# Side-chain swaps in an antibody against a PepSY domain protein

The antibody Fv studied here covered a mixed surface on a PepSY domain-containing protein from Bacillaceae: strands bearing isoleucines and a tyrosine, bordered by loops with acidic side chains.

Target sequence: MQIGTRIIYNPYTGYVLNNSLYQMEGALRDDLRPDKIEFIDLPYGYNENHFDTAIEYHVDVETKTIVVDAYIDPETGEIVYNNTAKP

Starting design: VH: EVQLVESGGALVQPGRSLRLSCAASGFTFSNYFMHWVRQAPGKGLEWVSGIIRTSNKAGYADSVKGRFTISRDNAKNSLYLQVNSLRAEDTALYYCVKMYVGLNEDGRAVVYFDYWGQGTLVTVSS VL: DIVMTQFPLSLPVTPGEPASISCRSSQSLQYPDRPIYLDWYLQKPGQSPQLLIYLVSNRFSGVPDRFSGSGSGTDFTLKISRVEAEDVGVYYCMQGLGRPTFGQGTRLEIK

Structure prediction before any mutation:
């Protein structure tokens, strides 16, 4: 049985709230405690823009789509950054 | 508690094959990139191979490319390394390694090798 | 591949004295708006490597504050302010910007 993924995010900033891949260092940021939340649902096997290799990503709040900010190139092992500005 | 337990290392003749296994527990295995790192007796550390969160994309050191195949079975929390056409220079202790992924206070990715198994020894000798 | 070069390769130290280990990369690990993916590991005798310092200067959980890391560009340093008997082992730097590569190791021994 193949089940997709729900991404819960801060609708003001695009920060993802429910991804255990993100362990935060330092103090808990205010944008991890918004007064409302939104979500998008990704299909099983979603892999746009290197999502399957992502180490850093957010939601674009205007388009409600995943933006991958950094990923690991699986063949070279290189950490690759997307030059798109984060919100 | 995170645990990584390797097995499958043996003494073999050149040209033979082995399958190394790593049993993982104490974390959500399918969320993490996994790696193999080896250490020849009395020598330093050499990255061998890495695999993404699924089994469909992997990378290899030039010294093993074409001979070694990394794979994973997320349902069994297991990482594998098929080591073929073994040579004397492949003699080493092979470590299963977990890669941590997180974010710093500025929201930038933090990655490092946080847990290593105890290793499984492969000895290639005629 | 990015080549990591450590020096010294052997470091005998009197207990209580400071120690310093250098690591040089064959190309810059430093880019604007990115962490510097330079880590330090310790392999104590008979044990697996364990993480000491990540991202140049951050101590991993449980690592004593006598360990500190610094550096930028191509040149990085691990310092131990006062060496203790439990610090014996081989120290490795590693870069994670490209394909992971390790320095040759620095063997720290009590003399």
């Amino acid at each position: 049985m193949q089940i997709g993924t729900r991404i819960i995010y801060n609708p003001y900033t695009g920060y993802v709230l429910n991804n255990s891949l993100y362990q935060m260092e330092g103090a808990l940021r205010d944008d991890l405690r918004p007064d409302k939340i939104e979500f998008i649902d990704l299909p099983y096997g979603y892999n746009e823009n290197h999502f399957d290799t992502a180490i850093e990503y957010h939601v674009d709040v205007e388009t409600k789509t995943i933006v991958v900010d950094a990923y690991i190139d699986p063949e070279t092992g290189e950490i690759v950054y997307n030059n798109t500005a984060k919100p | 508690e995170v645990q990584l337990v390797e097995s499958g290392g043996a003494l073999v003749q050149p040209g033979r094959s082995l399958r190394l296994s790593c049993a993982a527990s104490g974390f959500t295995f399918s969320n993490y990139f996994m790696h193999w790192v080896r250490q020849a007796p009395g020598k330093g550390l050499e990255w061998v191979s890495g695999i993404i969160r699924t089994s469909n994309k992997a990378g290899y050191a030039d010294s093993v490319k074409g001979r070694f195949t990394i794979s994973r079975d997320n349902a069994k929390n297991s990482l594998y390394l098929q080591v073929n056409s073994l040579r004397a220079e492949d003699t080493a202790l092979y470590y299963c390694v977990k890669m941590y992924v997180g974010l710093n206070e500025d929201g930038r990715a933090v990655v490092y090798f946080d847990y290593w198994g105890q290793g499984t020894l492969v000895t290639v000798s005629s | 591949d990015i080549v990591m070069t450590q020096f010294p390769l052997s470091l005998p130290v009197t207990p209580g004295e400071p120690a310093s280990i250098s690591c040089r990369s064959s190309q810059s690990l430093q880019y604007p708006d990115r962490p510097i993916y330079l880590d330090w590991y310790l392999q104590k005798p008979g044990q697996s490597p364990q993480l000491l310092i990540y991202l140049v200067s951050n101590r991993f959980s449980g690592v004593p504050d006598r360990f500190s890391g610094s550096g930028s560009g191509t040149d990085f340093t691990l310092k131990i302010s006062r060496v203790e008997a439990e610090d014996v082992g081989v120290y490795y730097c590693m870069q994670g910007l490209g394909r992971p590569t390790f320095g040759q190791g620095t063997r720290l021994e009590i003399k």

Every structure and every verdict on binding came from computation, and none from measurement. Numbering is sequential along each chain. Antibody residues are marked heavy or light, and all others belong to the target. Each mutant was built on, and compared with, the best design so far.

## Heavy Leu103Thr + light Gly98Tyr

Heavy Leu103 lay against target Tyr22 and Met24, while light Gly98 grazed Gly77 and Glu78. The swaps were computed to be neutral and were dropped. The threonine lost the leucine's packing and backbone hydrogen bonds, perhaps offset by the tyrosine settling against Glu78.

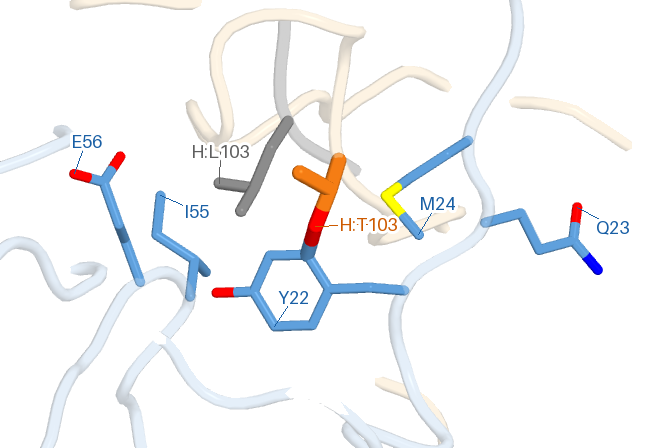
Heavy Leu103Thr is shown with the old side chain gray, the new one orange and target residues, including Tyr22 and Met24, blue. Only one of the repeated predictions is pictured each time, with dashes for its possible hydrogen bonds; some don't hold up in repeat predictions, and the text doesn't count them.

## Heavy Ala58Tyr + heavy Met99Ile

Heavy Ala58 brushed target Pro74 and Glu75, and heavy Met99 rested on Ile72. Predicted binding hardly moved, so the starting design stayed. The tyrosine added no packing and the isoleucine lost Ile72, suggesting that this contact was dispensable.

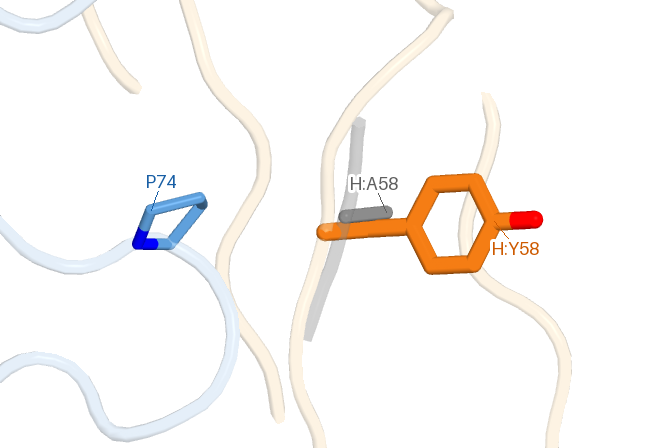
Heavy Ala58Tyr is shown beside target Pro74.

## Heavy Gly59Leu + light Arg34Leu

Heavy Gly59 shared a backbone hydrogen bond with target Pro74, and light Arg34 leaned on Tyr81. Two leucines here were computed to be unfavorable and were discarded. No reliable model of the complex emerged, so contacts could not explain the loss.

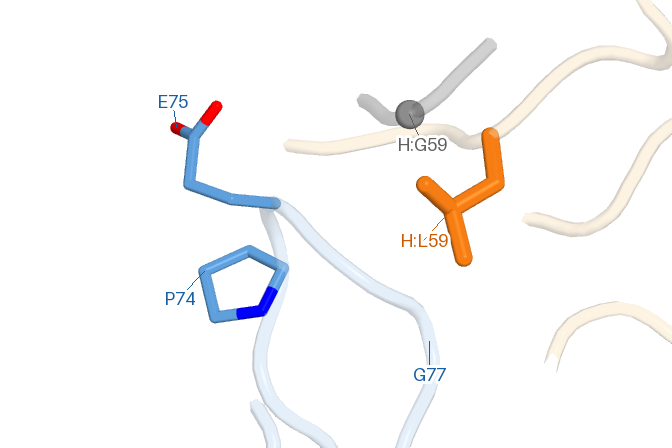
Heavy Gly59Leu appears with target Pro74, Glu75 and Gly77.

## Heavy Asn31Trp + heavy Glu105Lys

Heavy Asn31 skimmed target Ser20, while heavy Glu105 touched Gly26 and bonded through its backbone to Arg29. This mutant was computed to be about level and was not kept. The tryptophan met Leu21 and the lysine's backbone bonded to Glu25, apparently an even trade.

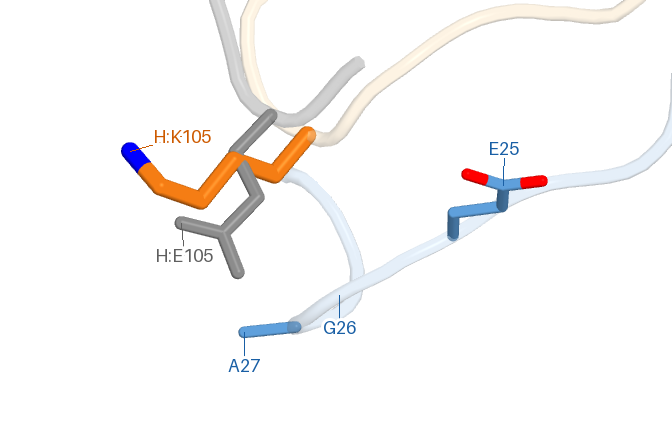
Heavy Glu105Lys is drawn with target Glu25, Gly26 and Ala27.

## Heavy Ile52Met + heavy Ala58Gly

In CDR-H2, heavy Ile52 sat against target Asp52 and Thr53, and heavy Ala58 just reached Pro74 and Glu75. The pair was computed to be favorable and was carried forward. Methionine extended the packing to Ile72 and Pro74, and the glycine took over the backbone bond to Pro74 from heavy Gly59. A longer, flexible nonpolar chain probably suited this patch, outweighing a lost salt bridge between heavy Lys57 and target Asp52, though either swap could have contributed.

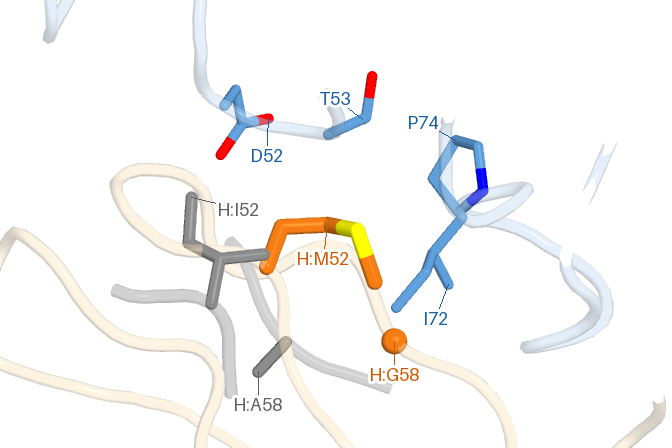
Heavy Ile52Met + heavy Ala58Gly are shown with target Asp52, Thr53, Ile72 and Pro74.

## Heavy Ser55Ile + light Arg99Ser

Heavy Ser55 hydrogen-bonded to target Asp52, and light Arg99 lay along Thr76 and Gly77. With little computed difference, neither swap was retained. The antibody shifted, the isoleucine touching target Asn47 and Asp52 and the serine bonding to Thr76's backbone. Exchanges of packing and hydrogen bonds may have balanced out.

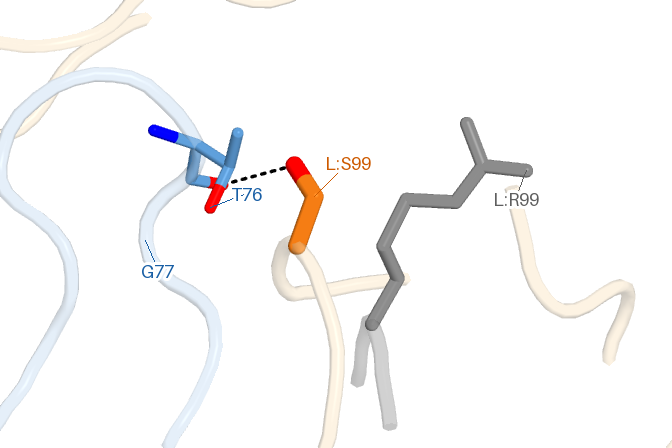
Light Arg99Ser appears beside target Thr76 and Gly77.

## Heavy Met52Leu + light Arg34Tyr

Heavy Met52 spanned target Asp52, Thr53, Ile72 and Pro74, and light Arg34 now formed a salt bridge with Glu56 besides touching Tyr81. The mutant was computed to be strongly unfavorable and was rejected. Its placement was uncertain, but leucine's branching or the removed positive charge could have been responsible.

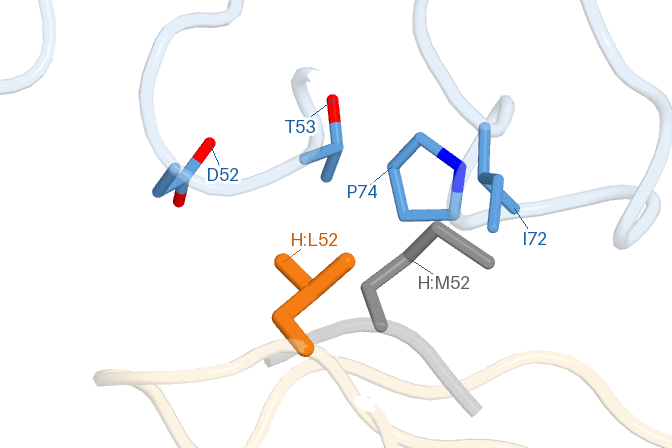
Heavy Met52Leu is drawn among target Asp52, Thr53, Ile72 and Pro74.

## Heavy Thr54Tyr + heavy Arg108Asp

Heavy Thr54 hydrogen-bonded to target Glu48 and Asp52, and heavy Arg108 formed a salt bridge with Glu56. Computed to be highly unfavorable, these swaps were abandoned. No dependable structure resulted. Plausibly the tyrosine crowded a tight polar site, or the aspartate repelled Glu56.

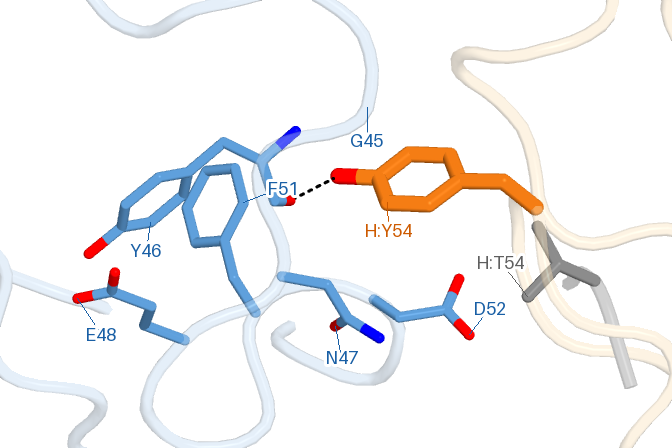
Heavy Thr54Tyr is shown near target Asn47, Glu48 and Asp52.

## Heavy Met52Lys + heavy Gly107Arg

Heavy Met52 reached across to target Ile72 and Pro74, whereas heavy Gly107 only grazed Glu56. Adding these positive charges was computed to be unfavorable, and both were dropped. The lysine formed a salt bridge with target Asp52 but lost Ile72 and Pro74. The arginine met Tyr15 and Asp31 but approached the like-charged Arg29. New salt bridges apparently could not repay lost packing and added repulsion.

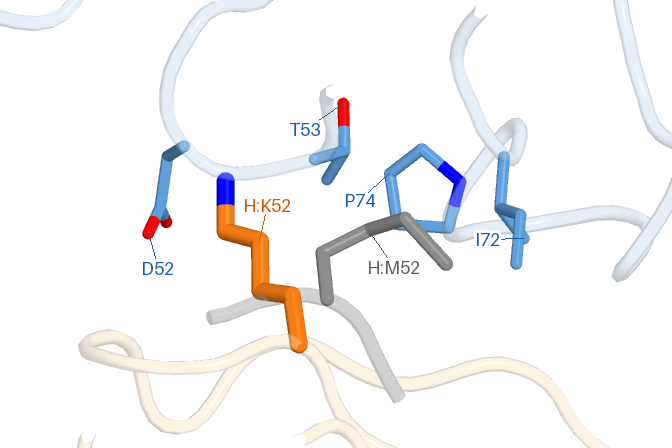
Heavy Met52Lys appears with target Asp52, Thr53, Ile72 and Pro74.

## Heavy Phe33His + heavy Gly58Lys

Heavy Phe33 covered target Thr53, Ile55 and Ile72, and heavy Gly58 bonded to Pro74's backbone. The result was computed to be very unfavorable and was set aside. The complex could not be modelled with confidence. Polar histidine may have suited the isoleucines poorly, or lysine may have disturbed the loop.

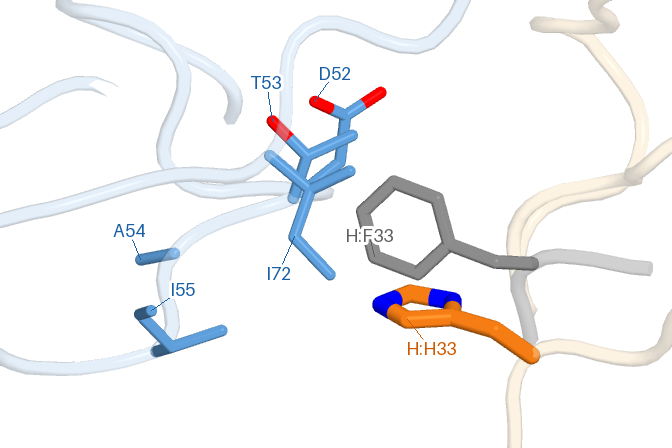
Heavy Phe33His is drawn with target Thr53, Ile55 and Ile72.

## Heavy Asn31His + heavy Glu105Tyr

Heavy Asn31 now had no lasting contact, and heavy Glu105, in CDR-H3, lay against target Met24 and Leu32. Computed to be favorable, this mutant became the best design so far. The tyrosine packed against Leu17 and Leu28, while the histidine brushed Glu48. An aromatic ring probably suited these nonpolar neighbours better than glutamate or the earlier lysine, although its effect was not isolated.

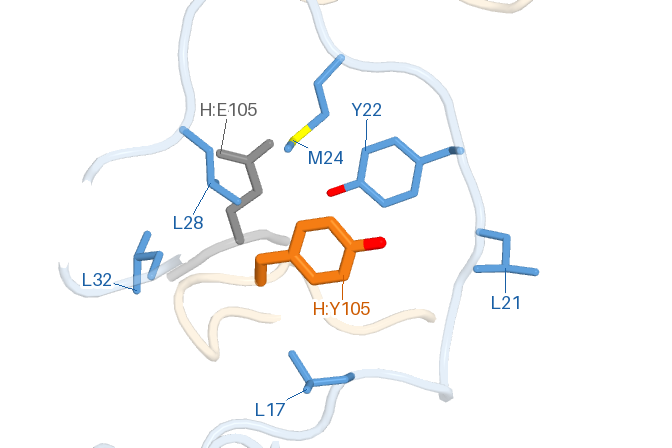
Heavy Glu105Tyr is shown among target Leu17, Met24, Leu28 and Leu32.

## Heavy Met52Gly + heavy Gly58Ala

Both residues met target Pro74, heavy Met52 by packing that also covered Ile72, and heavy Gly58 through its backbone. The swaps were computed to be strongly unfavorable and went no further. No trustworthy arrangement was found. Removing the methionine side chain likely left a gap, and alanine may have restricted the backbone.

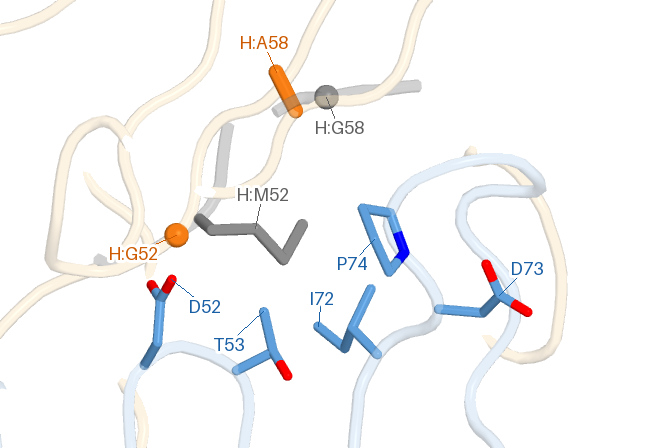
Heavy Met52Gly + heavy Gly58Ala appear with target Asp52, Thr53, Ile72 and Pro74.

## Heavy Arg108Asn + light Tyr37His

Heavy Arg108 paired with target Glu56, and light Tyr37 rested on Ile79. The computed effect was neutral, and the mutant was not adopted. The asparagine hydrogen-bonded to Lys86, while the histidine kept Ile79 and bonded to Tyr81, possibly making up for the lost salt bridge.

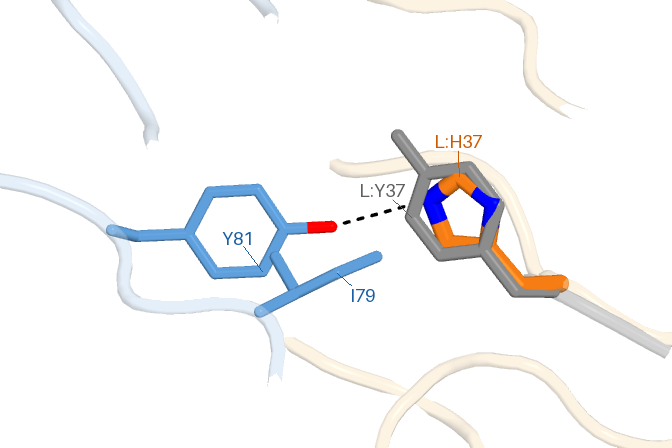
Light Tyr37His is drawn beside target Ile79 and Tyr81.

## Heavy Met52Val + light Tyr54His

Heavy Met52 still reached target Ile72, and light Tyr54, in the framework, skimmed Tyr22. This combination was computed to be unfavorable and was discarded. The histidine packed against Tyr22, but the shorter valine lost Ile72, and heavy Tyr105 lost Leu28. Reduced nonpolar contact was a likely cause.

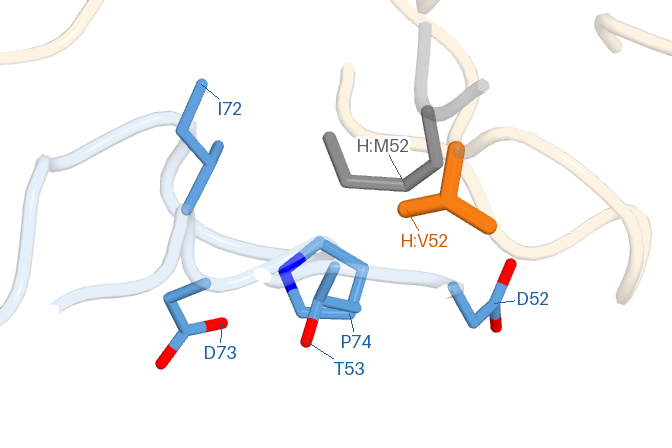
Heavy Met52Val is shown with target Asp52, Thr53, Ile72 and Pro74.

## Heavy Ala109Arg + light Gly98Asn

Heavy Ala109 nestled against target Ile55 and bonded through its backbone to Glu56, while light Gly98 grazed Gly77 and Glu78. Enlarging both was computed to be unfavorable, so neither swap stayed. The arginine reached Tyr22 and Tyr57 and the asparagine met Glu78, but the antibody shifted and heavy Leu103 lost Val16, Glu56 and Tyr57. The bulky arginine may have displaced that leucine.

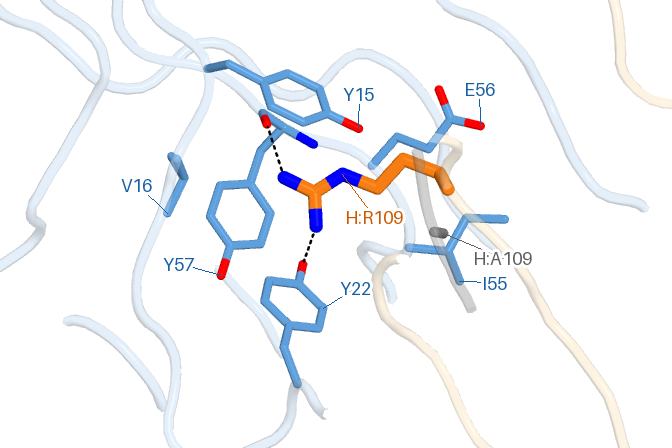
Heavy Ala109Arg appears among target Tyr22, Ile55, Glu56 and Tyr57.

## Heavy Asp106Gly + heavy Tyr112Arg

In CDR-H3, heavy Asp106 lay against target Leu32, and heavy Tyr112 had no stable partner on the target. These swaps were computed to be strongly favorable and were kept. The arginine formed a salt bridge with Glu25, which also gained a hydrogen bond from heavy Tyr100. The glycine only brushed Tyr15 and Leu32. Pairing with an acidic loop residue and removing a charge beside a leucine could both have helped.

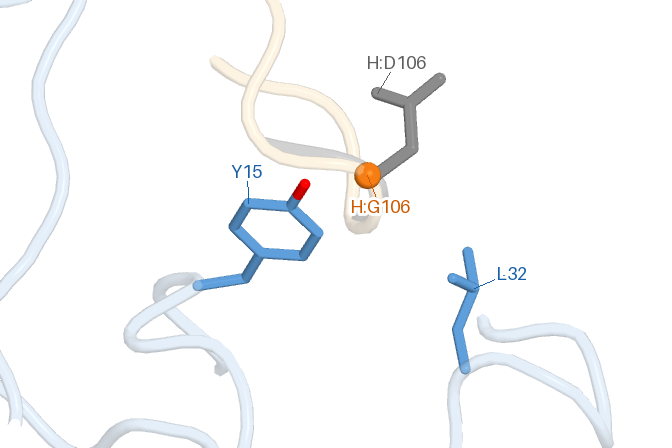
Heavy Asp106Gly is drawn near target Tyr15 and Leu32.

## Heavy Val110Tyr + light Tyr31Ile

Heavy Val110 pressed against target Glu25, and light Tyr31 against Tyr81. The mutant was computed to be highly unfavorable and was rejected. The new tyrosine hydrogen-bonded to Glu25, but the isoleucine made no lasting contact, and heavy Ser30 and heavy His31 lost their bonds to Glu48 and Asn47. Weakening both parts of the interface probably outweighed the gains.

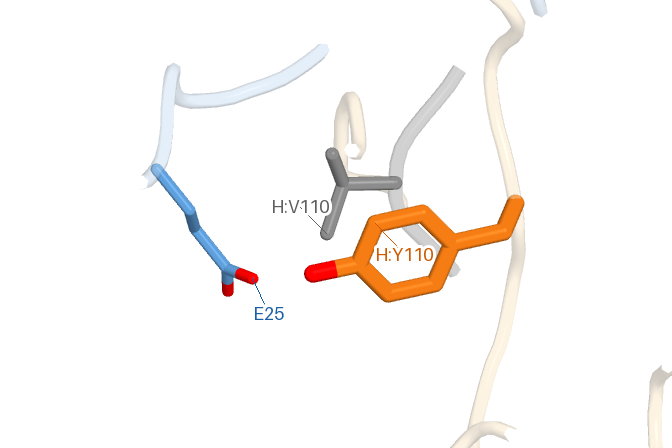
Heavy Val110Tyr is shown beside target Glu25.

## The final design

The best design overall carried heavy Asn31His + Ile52Met + Ala58Gly + Glu105Tyr + Asp106Gly + Tyr112Arg, with the light chain unchanged. It was computed to be far more favorable than the start, with a confidently modelled interface.

Final sequence: VH: EVQLVESGGALVQPGRSLRLSCAASGFTFSHYFMHWVRQAPGKGLEWVSGIMRTSNKGGYADSVKGRFTISRDNAKNSLYLQVNSLRAEDTALYYCVKMYVGLNYGGRAVVRFDYWGQGTLVTVSS VL: DIVMTQFPLSLPVTPGEPASISCRSSQSLQYPDRPIYLDWYLQKPGQSPQLLIYLVSNRFSGVPDRFSGSGSGTDFTLKISRVEAEDVGVYYCMQGLGRPTFGQGTRLEIK

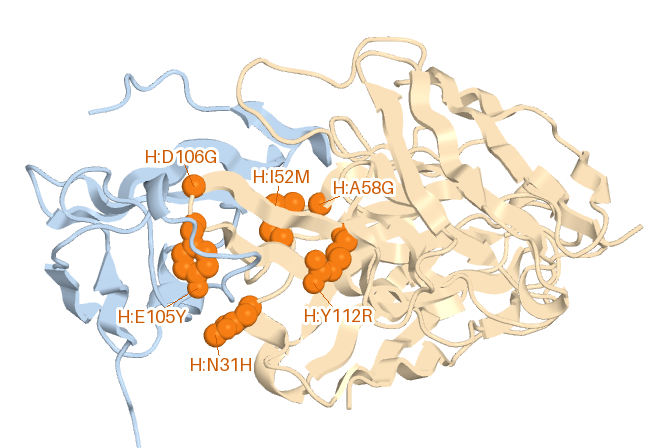
The whole final complex is shown with the target pale blue, the antibody pale orange and side chains that differ from the start as orange spheres.

## What this target wants from a binder

The predictions favored nonpolar cover for target Ile55, Ile72 and Pro74, supplied by aromatic heavy Phe33 and long, unbranched heavy Met52. Every mutant that replaced this methionine fared worse, though each carried a second swap. In CDR-H3, they favored a ring at heavy 105 against target Leu17 and Leu28, and a small residue at heavy 109 that left room for heavy Leu103.

The acidic border was best matched by positive or hydrogen-bonding groups: heavy Arg112 and heavy Tyr100 at target Glu25, compact heavy Thr54 at target Asp52, and light Arg34 at target Glu56. Light Tyr31 added aromatic packing against target Tyr81.

Paired swaps left individual effects uncertain, but the predictions argued against shortening, branching or charging heavy 52, adding bulk at heavy 54, 109 or 110, placing an acid at heavy 108, and giving up the aromatic packing of heavy Phe33 or light Tyr31.